# Fitting a minibinder to an exposed strand edge

An exposed β-strand edge poses a particular chemical problem. Its backbone can hydrogen-bond with almost any partner strand, so a binder must get its specificity from side chains that fit the surrounding surface. Our target, a helix-turn-helix domain-containing protein from Actinomycetes, offers such an edge, flanked by helices and a loop.

Target sequence: MKAAPLADVGVILAAAIDPARFPAGVRAGIGAAQSPDRSWRQARTALRFTGPREPVVRYADLGALALLAEIPKDASRDNADVAAIARISGNPEDMETLHTYCATGSLRRAADLLHLHHSSVARRLEQVAKTLGIELTEPTGLLRVRLALTAWRLLDD

Starting minibinder, 72 residues: MKEKKGPLIVEVEGPDPERAERIAERIIRKARERGLEVGFVIVLDLDEDFTDELEKELYELFDEIIDALEEN

Predicted complex (target, then binder):
Amino acid sequence: MKAAPLADVGVILAAAIDPARFPAGVRAGIGAAQSPDRSWRQARTALRFTGPREPVVRYADLGALALLAEIPKDASRDNADVAAIARISGNPEDMETLHTYCATGSLRRAADLLHLHHSSVARRLEQVAKTLGIELTEPTGLLRVRLALTAWRLLDD
Amino acid sequence: MKEKKGPLIVEVEGPDPERAERIAERIIRKARERGLEVGFVIVLDLDEDFTDELEKELYELFDEIIDALEEN
């Protein structure tokens, strides 16, 4: 660290915490603000974004996603896209396929990760898209689904 | 260097509130013993199946975090 002002200490110290080293059975939200009160609110917000695939979340890494935590839960439940996600959530294979496609943006990469032929993934996604009423091959459709998945996850705390 | 932050602050939640409180206090005590003046918060949520072995691993992790914070 070059002779940086102490105002940068919180960012440097947050980077010293390695999420991969947290033991199993712990979920963690990590704040980044310079004041304890604001940092506490950030840490609790970050905790809401944790899940099996990401048990440790730093608030500093959320960026604009943190704004989704400001949405009242009733508003999320009433949203048509979130309700559609909730309807397919009872099918673990569809949810895994949808999540993997959203994470990669690529049918081929999703198929590789799922250990399936790309035609099988495509067929599954076509059926999911029909159930959601959203065009997954369009950038706006993919964005809607990514946002709805996150908003749906935030209901589960 | 007057924009001091408070020490490392840890809040722990879990199905056993007394155990969670003891874990938080132990981690905070170690940070205070090292004289750390860092002002950020970590909130931990412990599973129902959080074992004594995992608790030991958690303390080892925070010892390493505290050591790294001292070096900066």
């Amino acid at each position: 660290m070059k002779a940086a002002p102490l105002a940068d200490v919180g960012v440097i110290l947050a980077a010293a915490i390695d999420p991969a080293r947290f033991p199993a059975g712990v979920r963690a939200g990590i704040g980044a603000a310079q004041s304890p009160d604001r940092s506490w609110r950030q840490a609790r917000t970050a905790l809401r974004f944790t899940g099996p695939r990401e048990p440790v979340v730093r608030y500093a890494d959320l960026g604009a996603l943190a704004l989704l935590a400001e949405i009242p839960k009733d508003a999320s439940r009433d949203n048509a896209d979130v309700a559609a996600i909730a309807r397919i959530s009872g099918n673990p294979e569809d949810m895994e396929t949808l999540h993997t496609y959203c994470a990669t943006g690529s049918l081929r990469r999703a198929a590789d990760l799922l250990h399936l032929h790309h035609s099988s993934v495509a067929r599954r996604l076509e059926q999911v898209a029909k159930t959601l009423g959203i065009e997954l091959t369009e950038p706006t459709g993919l964005l809607r689904v990514r946002l709805a998945l996150t908003a749906w996850r935030l209901l589960d705390d | 260097m007057k924009e001091k932050k408070g020490p490392l602050i840890v809040e722990v939640e879990g199905p056993d509130p007394e155990r969670a409180e003891r874990i938080a206090e132990r981690i905070i005590r170690k940070a205070r013993e090292r004289g750390l003046e860092v002002g950020f918060v970590i909130v931990l949520d412990l599973d129902e199946d959080f074992t004594d072995e995992l608790e030991k691993e958690l303390y080892e992790l925070f010892d390493e975090i505290i050591d790294a914070l001292e070096e900066n």

Every structure and effect described here is computed by a prediction model, and none is measured.

At the start, the binder's second strand pairs with the target's edge: binder V41, V43 and D45 form backbone hydrogen bonds with target G31, G29 and R27, respectively. The binder's second helix lies along target residues from I12 to A24. A script chooses the mutations, and each candidate is built from and compared with the working design, the best one so far.

## 1. F to R at position 50

Binder F50 sits in a loop and rests against target G25 and V26. With R here as the only difference, would binding remain the same?

No, it is predicted to fall sharply, and the model finds no reliable placement for the binder. A flexible, charged arginine is probably a poor substitute for an aromatic ring over this nonpolar patch. F50 stays.

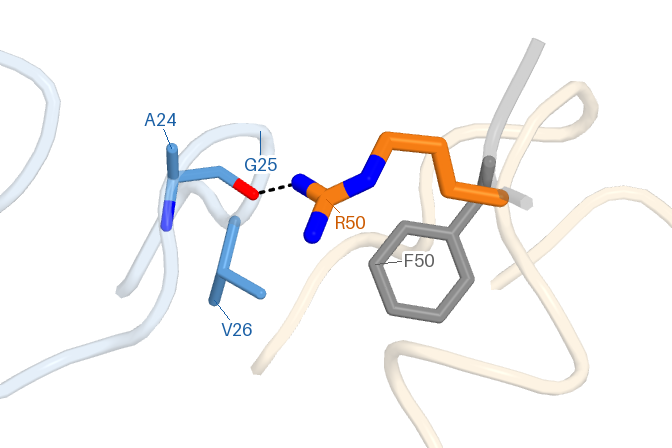
F to R at position 50 beside target A24, G25 and V26, with the old side chain gray, the new one orange and target residues blue. The close-ups each come from a single predicted structure, whose polar contacts are dashed; the text counts only contacts that most of the models share.

## 2. K to N at position 5, L to Y at position 54

Binder K5, in a loop, grazes target L6 and Q34, while L54, in the second helix, lies against target P23 and A24. True or false: these mutations cost the binder some binding.

True, and the predicted loss is large, with no dependable complex emerging. Tyrosine may fit the target loop less well than leucine, though either mutation could be responsible. Neither is kept.

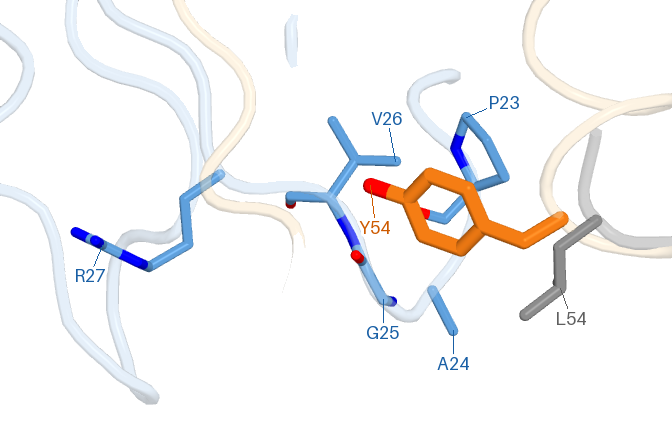
L to Y at position 54, overlaid on the earlier pose, near target P23 through R27.

## 3. L to F at position 36, L to N at position 54

Binder L36 is a loop residue with no lasting target contact, and L54 meets target P23 and A24. Is this candidate affinity-enhancing, affinity-reducing or neutral?

Affinity-reducing, the model predicts. Binder F36 stays clear of the target, and N54 only brushes the residues that leucine covers. Lost nonpolar packing at position 54 is the likelier cause, although it is not tested alone. The pair is dropped.

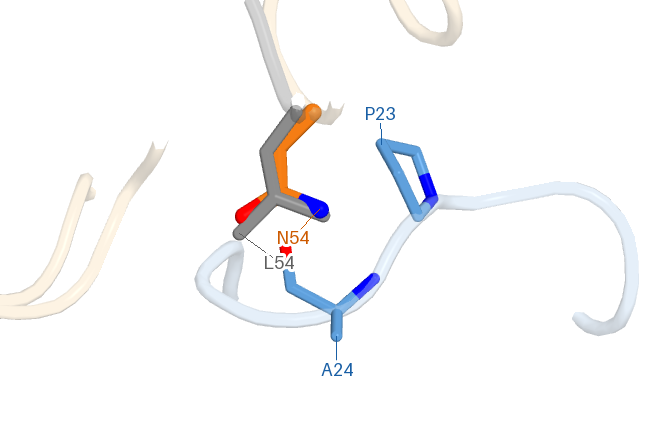
L to N at position 54 beside target P23 and A24.

## 4. L to F at position 58

Binder L58, a helical turn beyond L54, presses on target P23. How does phenylalanine rate as a replacement?

Most likely very harmful: the prediction no longer settles on a bound arrangement. Both side chains are hydrophobic, which suggests that shape matters against the proline ring. The working design keeps L58.

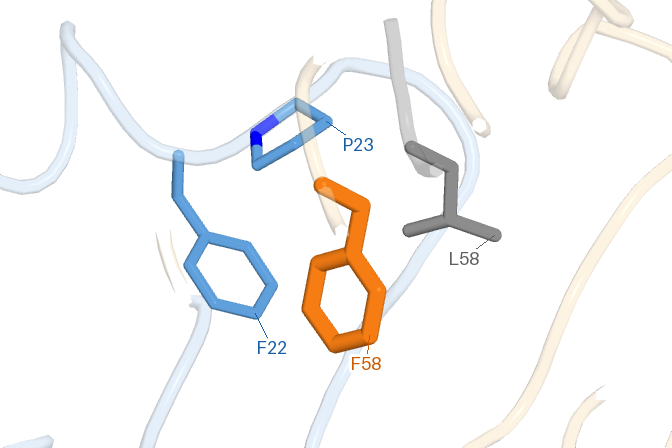
L to F at position 58 beside target F22 and P23.

## 5. E to R at position 3, L to S at position 58

Binder E3 lies in a loop without a regular target partner, while L58 covers target P23. If only these two changed, would binding hold steady?

No, computed binding drops steeply, leaving the binder's placement uncertain. Serine may be too small and polar to cover the proline. Together with the phenylalanine result, that suggests a need for leucine's particular fit, though binder R3 could contribute. Both mutations are discarded.

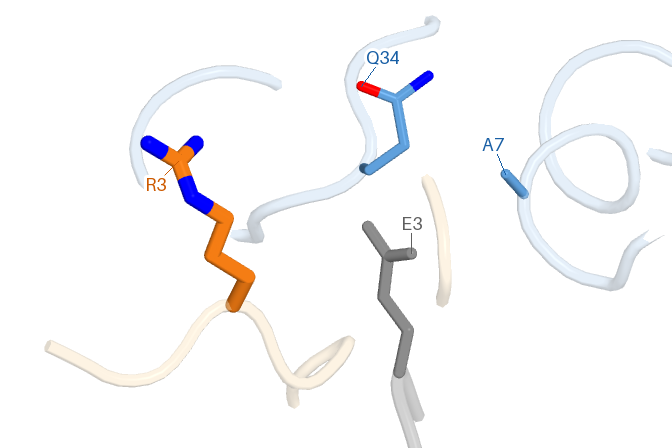
E to R at position 3, overlaid on the earlier pose, with target A7 and Q34.

## 6. V to S at position 43

Binder V43, midway along the pairing strand, bonds to the backbone of target G29 and touches target A43. True or false: serine here gives up some binding.

True, a great deal in the prediction. Yet S43 keeps both interactions, and binder I9 gains contact with target W40, so the contacts do not explain the loss. Valine's greater hydrophobicity and preference for strands may matter. V43 remains.

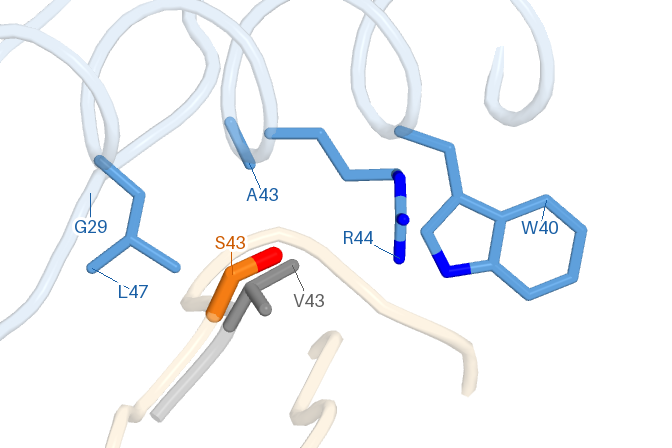
V to S at position 43 among target G29, W40, A43, R44 and L47.

## 7. L to K at position 61

Binder L61, in the second helix, leans on target R21 and F22. Does lysine enhance affinity, reduce it or leave it alone?

It reduces predicted affinity. K61 touches target F22 and P23 and leaves R21. A positive charge is plausibly unwelcome near that arginine, and lysine offers a less compact nonpolar surface. The mutation is not carried forward.

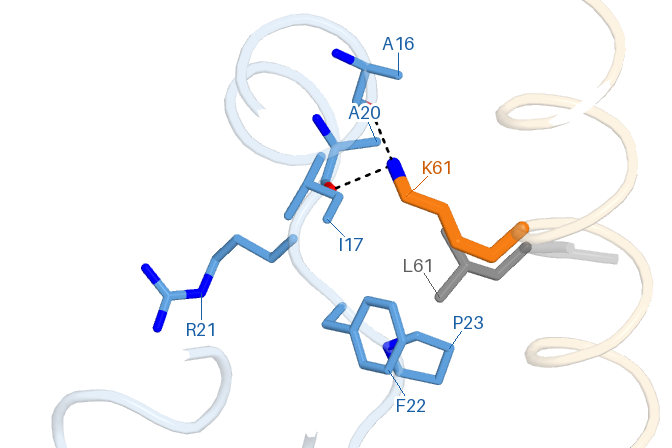
L to K at position 61 near target I17, R21, F22 and P23.

## 8. L to Y at position 36, D to Y at position 45

Binder L36 has no consistent target contact. Binder D45, on the pairing strand, makes a backbone hydrogen bond and a salt bridge with target R27, and lies against target R27 and L47. How do two tyrosines rate?

Strongly harmful, in all likelihood, as the model yields no trustworthy complex. A bulky ring may crowd this end of the strand, but the two effects cannot be separated. The working design is unchanged.

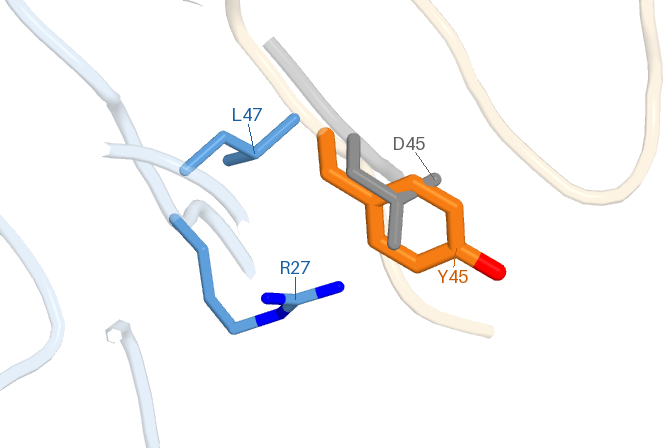
D to Y at position 45 beside target R27 and L47.

## 9. I to N at position 28

Binder I28 belongs to the first helix and has no persistent contact with the target. Were asparagine the only difference, would binding stay the same?

No, it is predicted to rise greatly. N28 does not engage the target either, but binder A68 gains contact with target A16, while binder V41 loses contact with target A43. The mutation may subtly change how the binder's helices settle, though these contacts hardly explain so large a gain. This candidate becomes the working design.

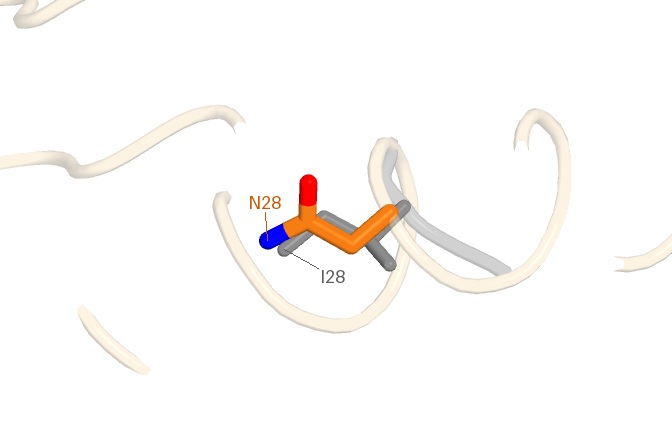
I to N at position 28, with no target residue close enough to draw.

## 10. F to W at position 62, E to W at position 64

In the binder's second helix, F62 skims target F22, and E64 forms a salt bridge with target R21. True or false: these tryptophans cost binding.

True. The modelled loss is large, and no convincing pose remains. Tryptophan cannot replace the salt bridge, and the added bulk may keep the helix from seating, so either mutation could be to blame. Both are set aside.

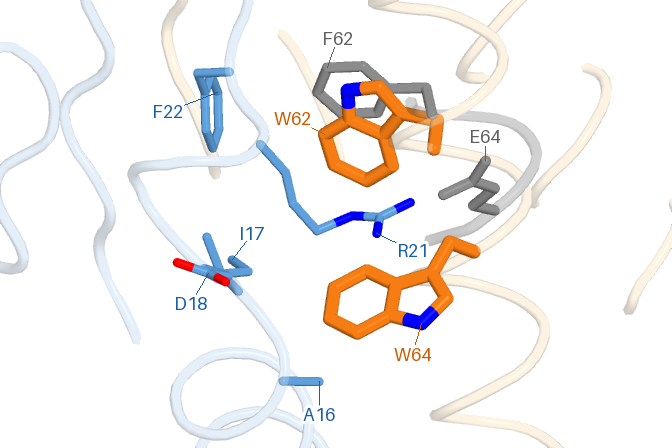
F to W at position 62 and E to W at position 64 near target I17, R21 and F22.

## 11. K to E at position 5, F to I at position 40

Binder K5 now lightly touches target M1, V9 and Q34. Binder F40, at the start of the pairing strand, rests on target V9 and L13. Should this pair be classed as enhancing, reducing or neutral?

Enhancing, by the prediction. E5 brushes target Q34 and P36, and I40 keeps contact with target L13. Elsewhere, binder I42 reaches target I17, while binder L54 loses target P23. The smaller, strand-favoring isoleucine may let the strand seat better, but neither mutation can take sole credit. Both join the working design.

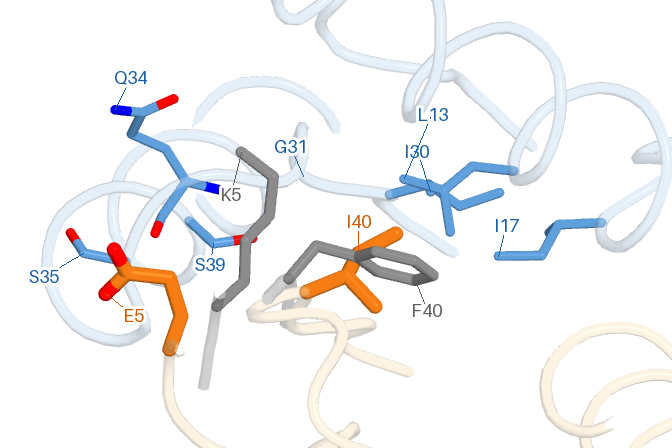
F to I at position 40 and K to E at position 5, with target L13, I17, I30 and Q34.

## 12. E to D at position 3

Binder E3, near the chain's start, has no stable target contact. How does shortening it to aspartate rate?

Neutral, most likely, with predicted binding about the same. D3 grazes target S35, and binder V43 picks up target R44. Keeping the charge at a peripheral position probably disturbs little. E3 is retained.

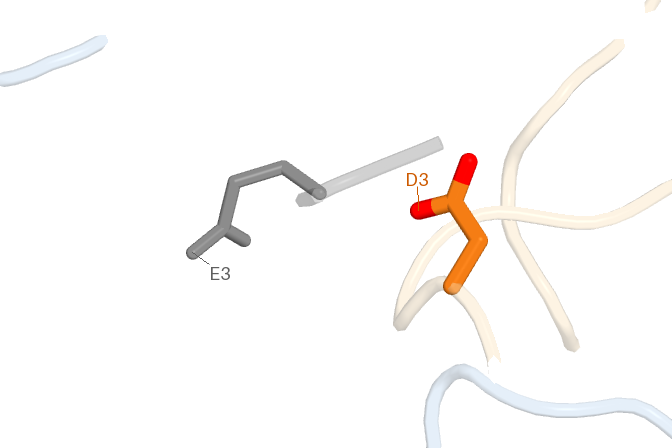
E to D at position 3, with the old binder overlaid on the new pose and no target residue close enough to draw.

## 13. E to V at position 5, L to F at position 54

Binder E5 makes glancing contact with target Q34 and P36, and binder L54 sits on target A24. With just these differences, would binding be unchanged?

No, the model expects a large decrease. V5 skims target A3, F54 meets target P23 and V26, and the binder shifts. Its I40 gains target V9, but its V41, I42 and V43 lose target P36, I17 and A43, respectively. The ring may push the binder out of place. Every replacement for L54 has accompanied a predicted loss, though always alongside another mutation. This pair is dropped.

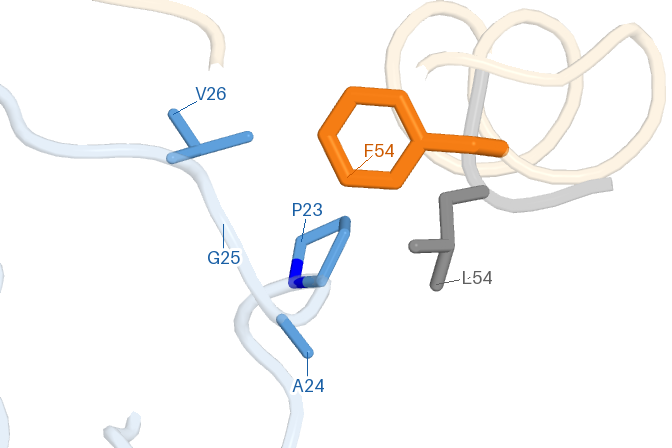
L to F at position 54 beside target P23, A24, G25 and V26.

## 14. D to V at position 45

Binder D45 holds target R27 through backbone pairing, packing and a salt bridge, and also touches target L47. True or false: valine sacrifices some binding.

False; predicted binding is retained. V45 keeps the backbone bond and the packing, although the salt bridge disappears and binder L44 loses target A28. The charge therefore seems dispensable, at least when a compact, strand-favoring residue takes over. With no clear gain, D45 stays.

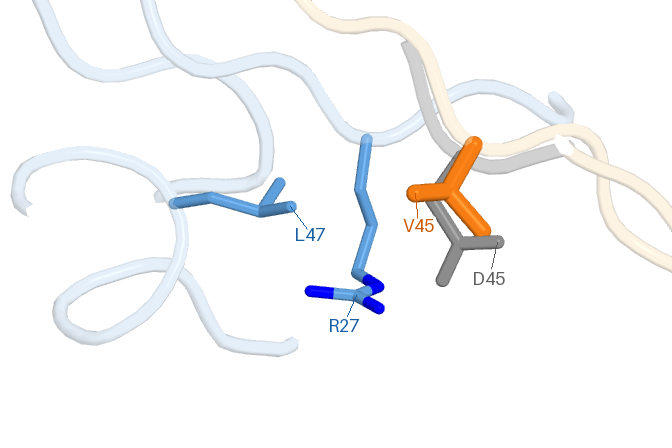
D to V at position 45 beside target R27 and L47.

## 15. E to K at position 5, E to R at position 57

Binder E5 brushes target Q34 and P36, while E57, in the second helix, lies against target P23. Are these charge reversals enhancing, reducing or neutral?

Neutral, as computed. K5 lightly touches target V9 and A33 through P36, and R57 still meets target P23. Binder G39 gains a backbone hydrogen bond to target S39 and binder V43 reaches target R44, while binder V41 and L44 lose target P36 and F22, respectively. Neither charge appears critical, unless their effects cancel. The working design stands.

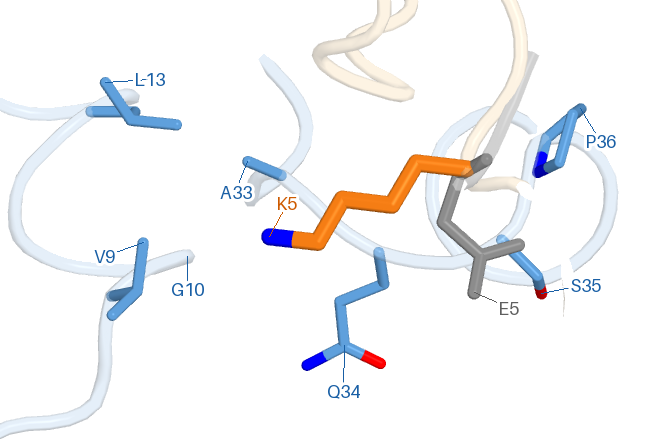
E to K at position 5 near target V9, A33, Q34, S35 and P36.

## 16. V to I at position 41

Binder V41 hydrogen-bonds through its backbone to target G31 and S39, and nestles among target P36, S39, W40 and A43. How does isoleucine rate here?

Harmful, most likely, according to the model. I41 keeps only the G31 bond and packing against S39, while binder I42 and F62 lose target I17 and F22, respectively. The space seems too snug for an extra carbon. V41 is kept.

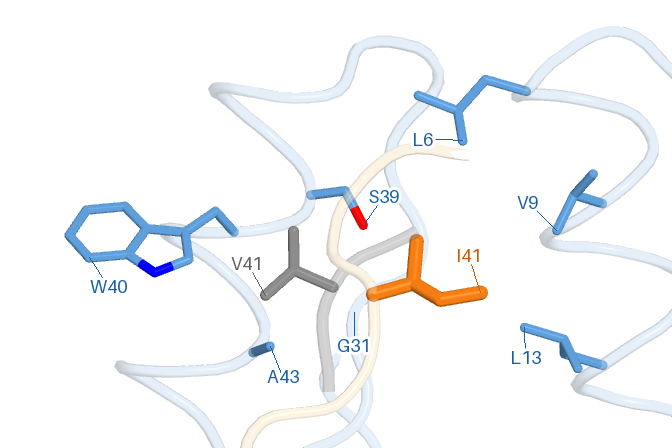
V to I at position 41 among target G31, S39, W40 and A43.

## What this target wants from a binder

The best design overall is candidate 11, predicted to bind far better than the start. It carries K to E at position 5, I to N at position 28 and F to I at position 40.

Final sequence: MKEKEGPLIVEVEGPDPERAERIAERINRKARERGLEVGIVIVLDLDEDFTDELEKELYELFDEIIDALEEN

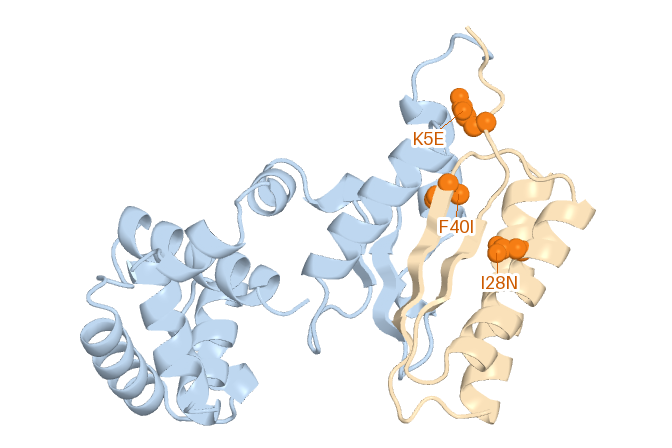
The final complex, with the target pale blue, the binder pale orange and side chains that differ from the start as orange spheres.

The predictions favor a binder strand paired with target R27, G29 and G31, with valine at binder positions 41 and 43. Position 45 accepts aspartate or valine. On the strand's other face, binder I40, I42 and L44 cover a nonpolar surface that includes target L13, I17, F22 and I30.

Around target R21 through V26, the favored binder residues are phenylalanine at 50 and leucine at 54, 58 and 61. Binder E11 and E13 form salt bridges with target R44, as E64 does with target R21, though none is tested alone. Binder positions 3, 5 and 57 appear to tolerate some changes. Away from the interface, asparagine at 28 is strongly favored over isoleucine, for reasons that remain unclear.

The predictions argue against polar or charged replacements at the nonpolar contacts, aromatic rings in place of binder L54 or L58, and extra bulk at position 41. They favor hydrophobic side chains sized to the space they fill.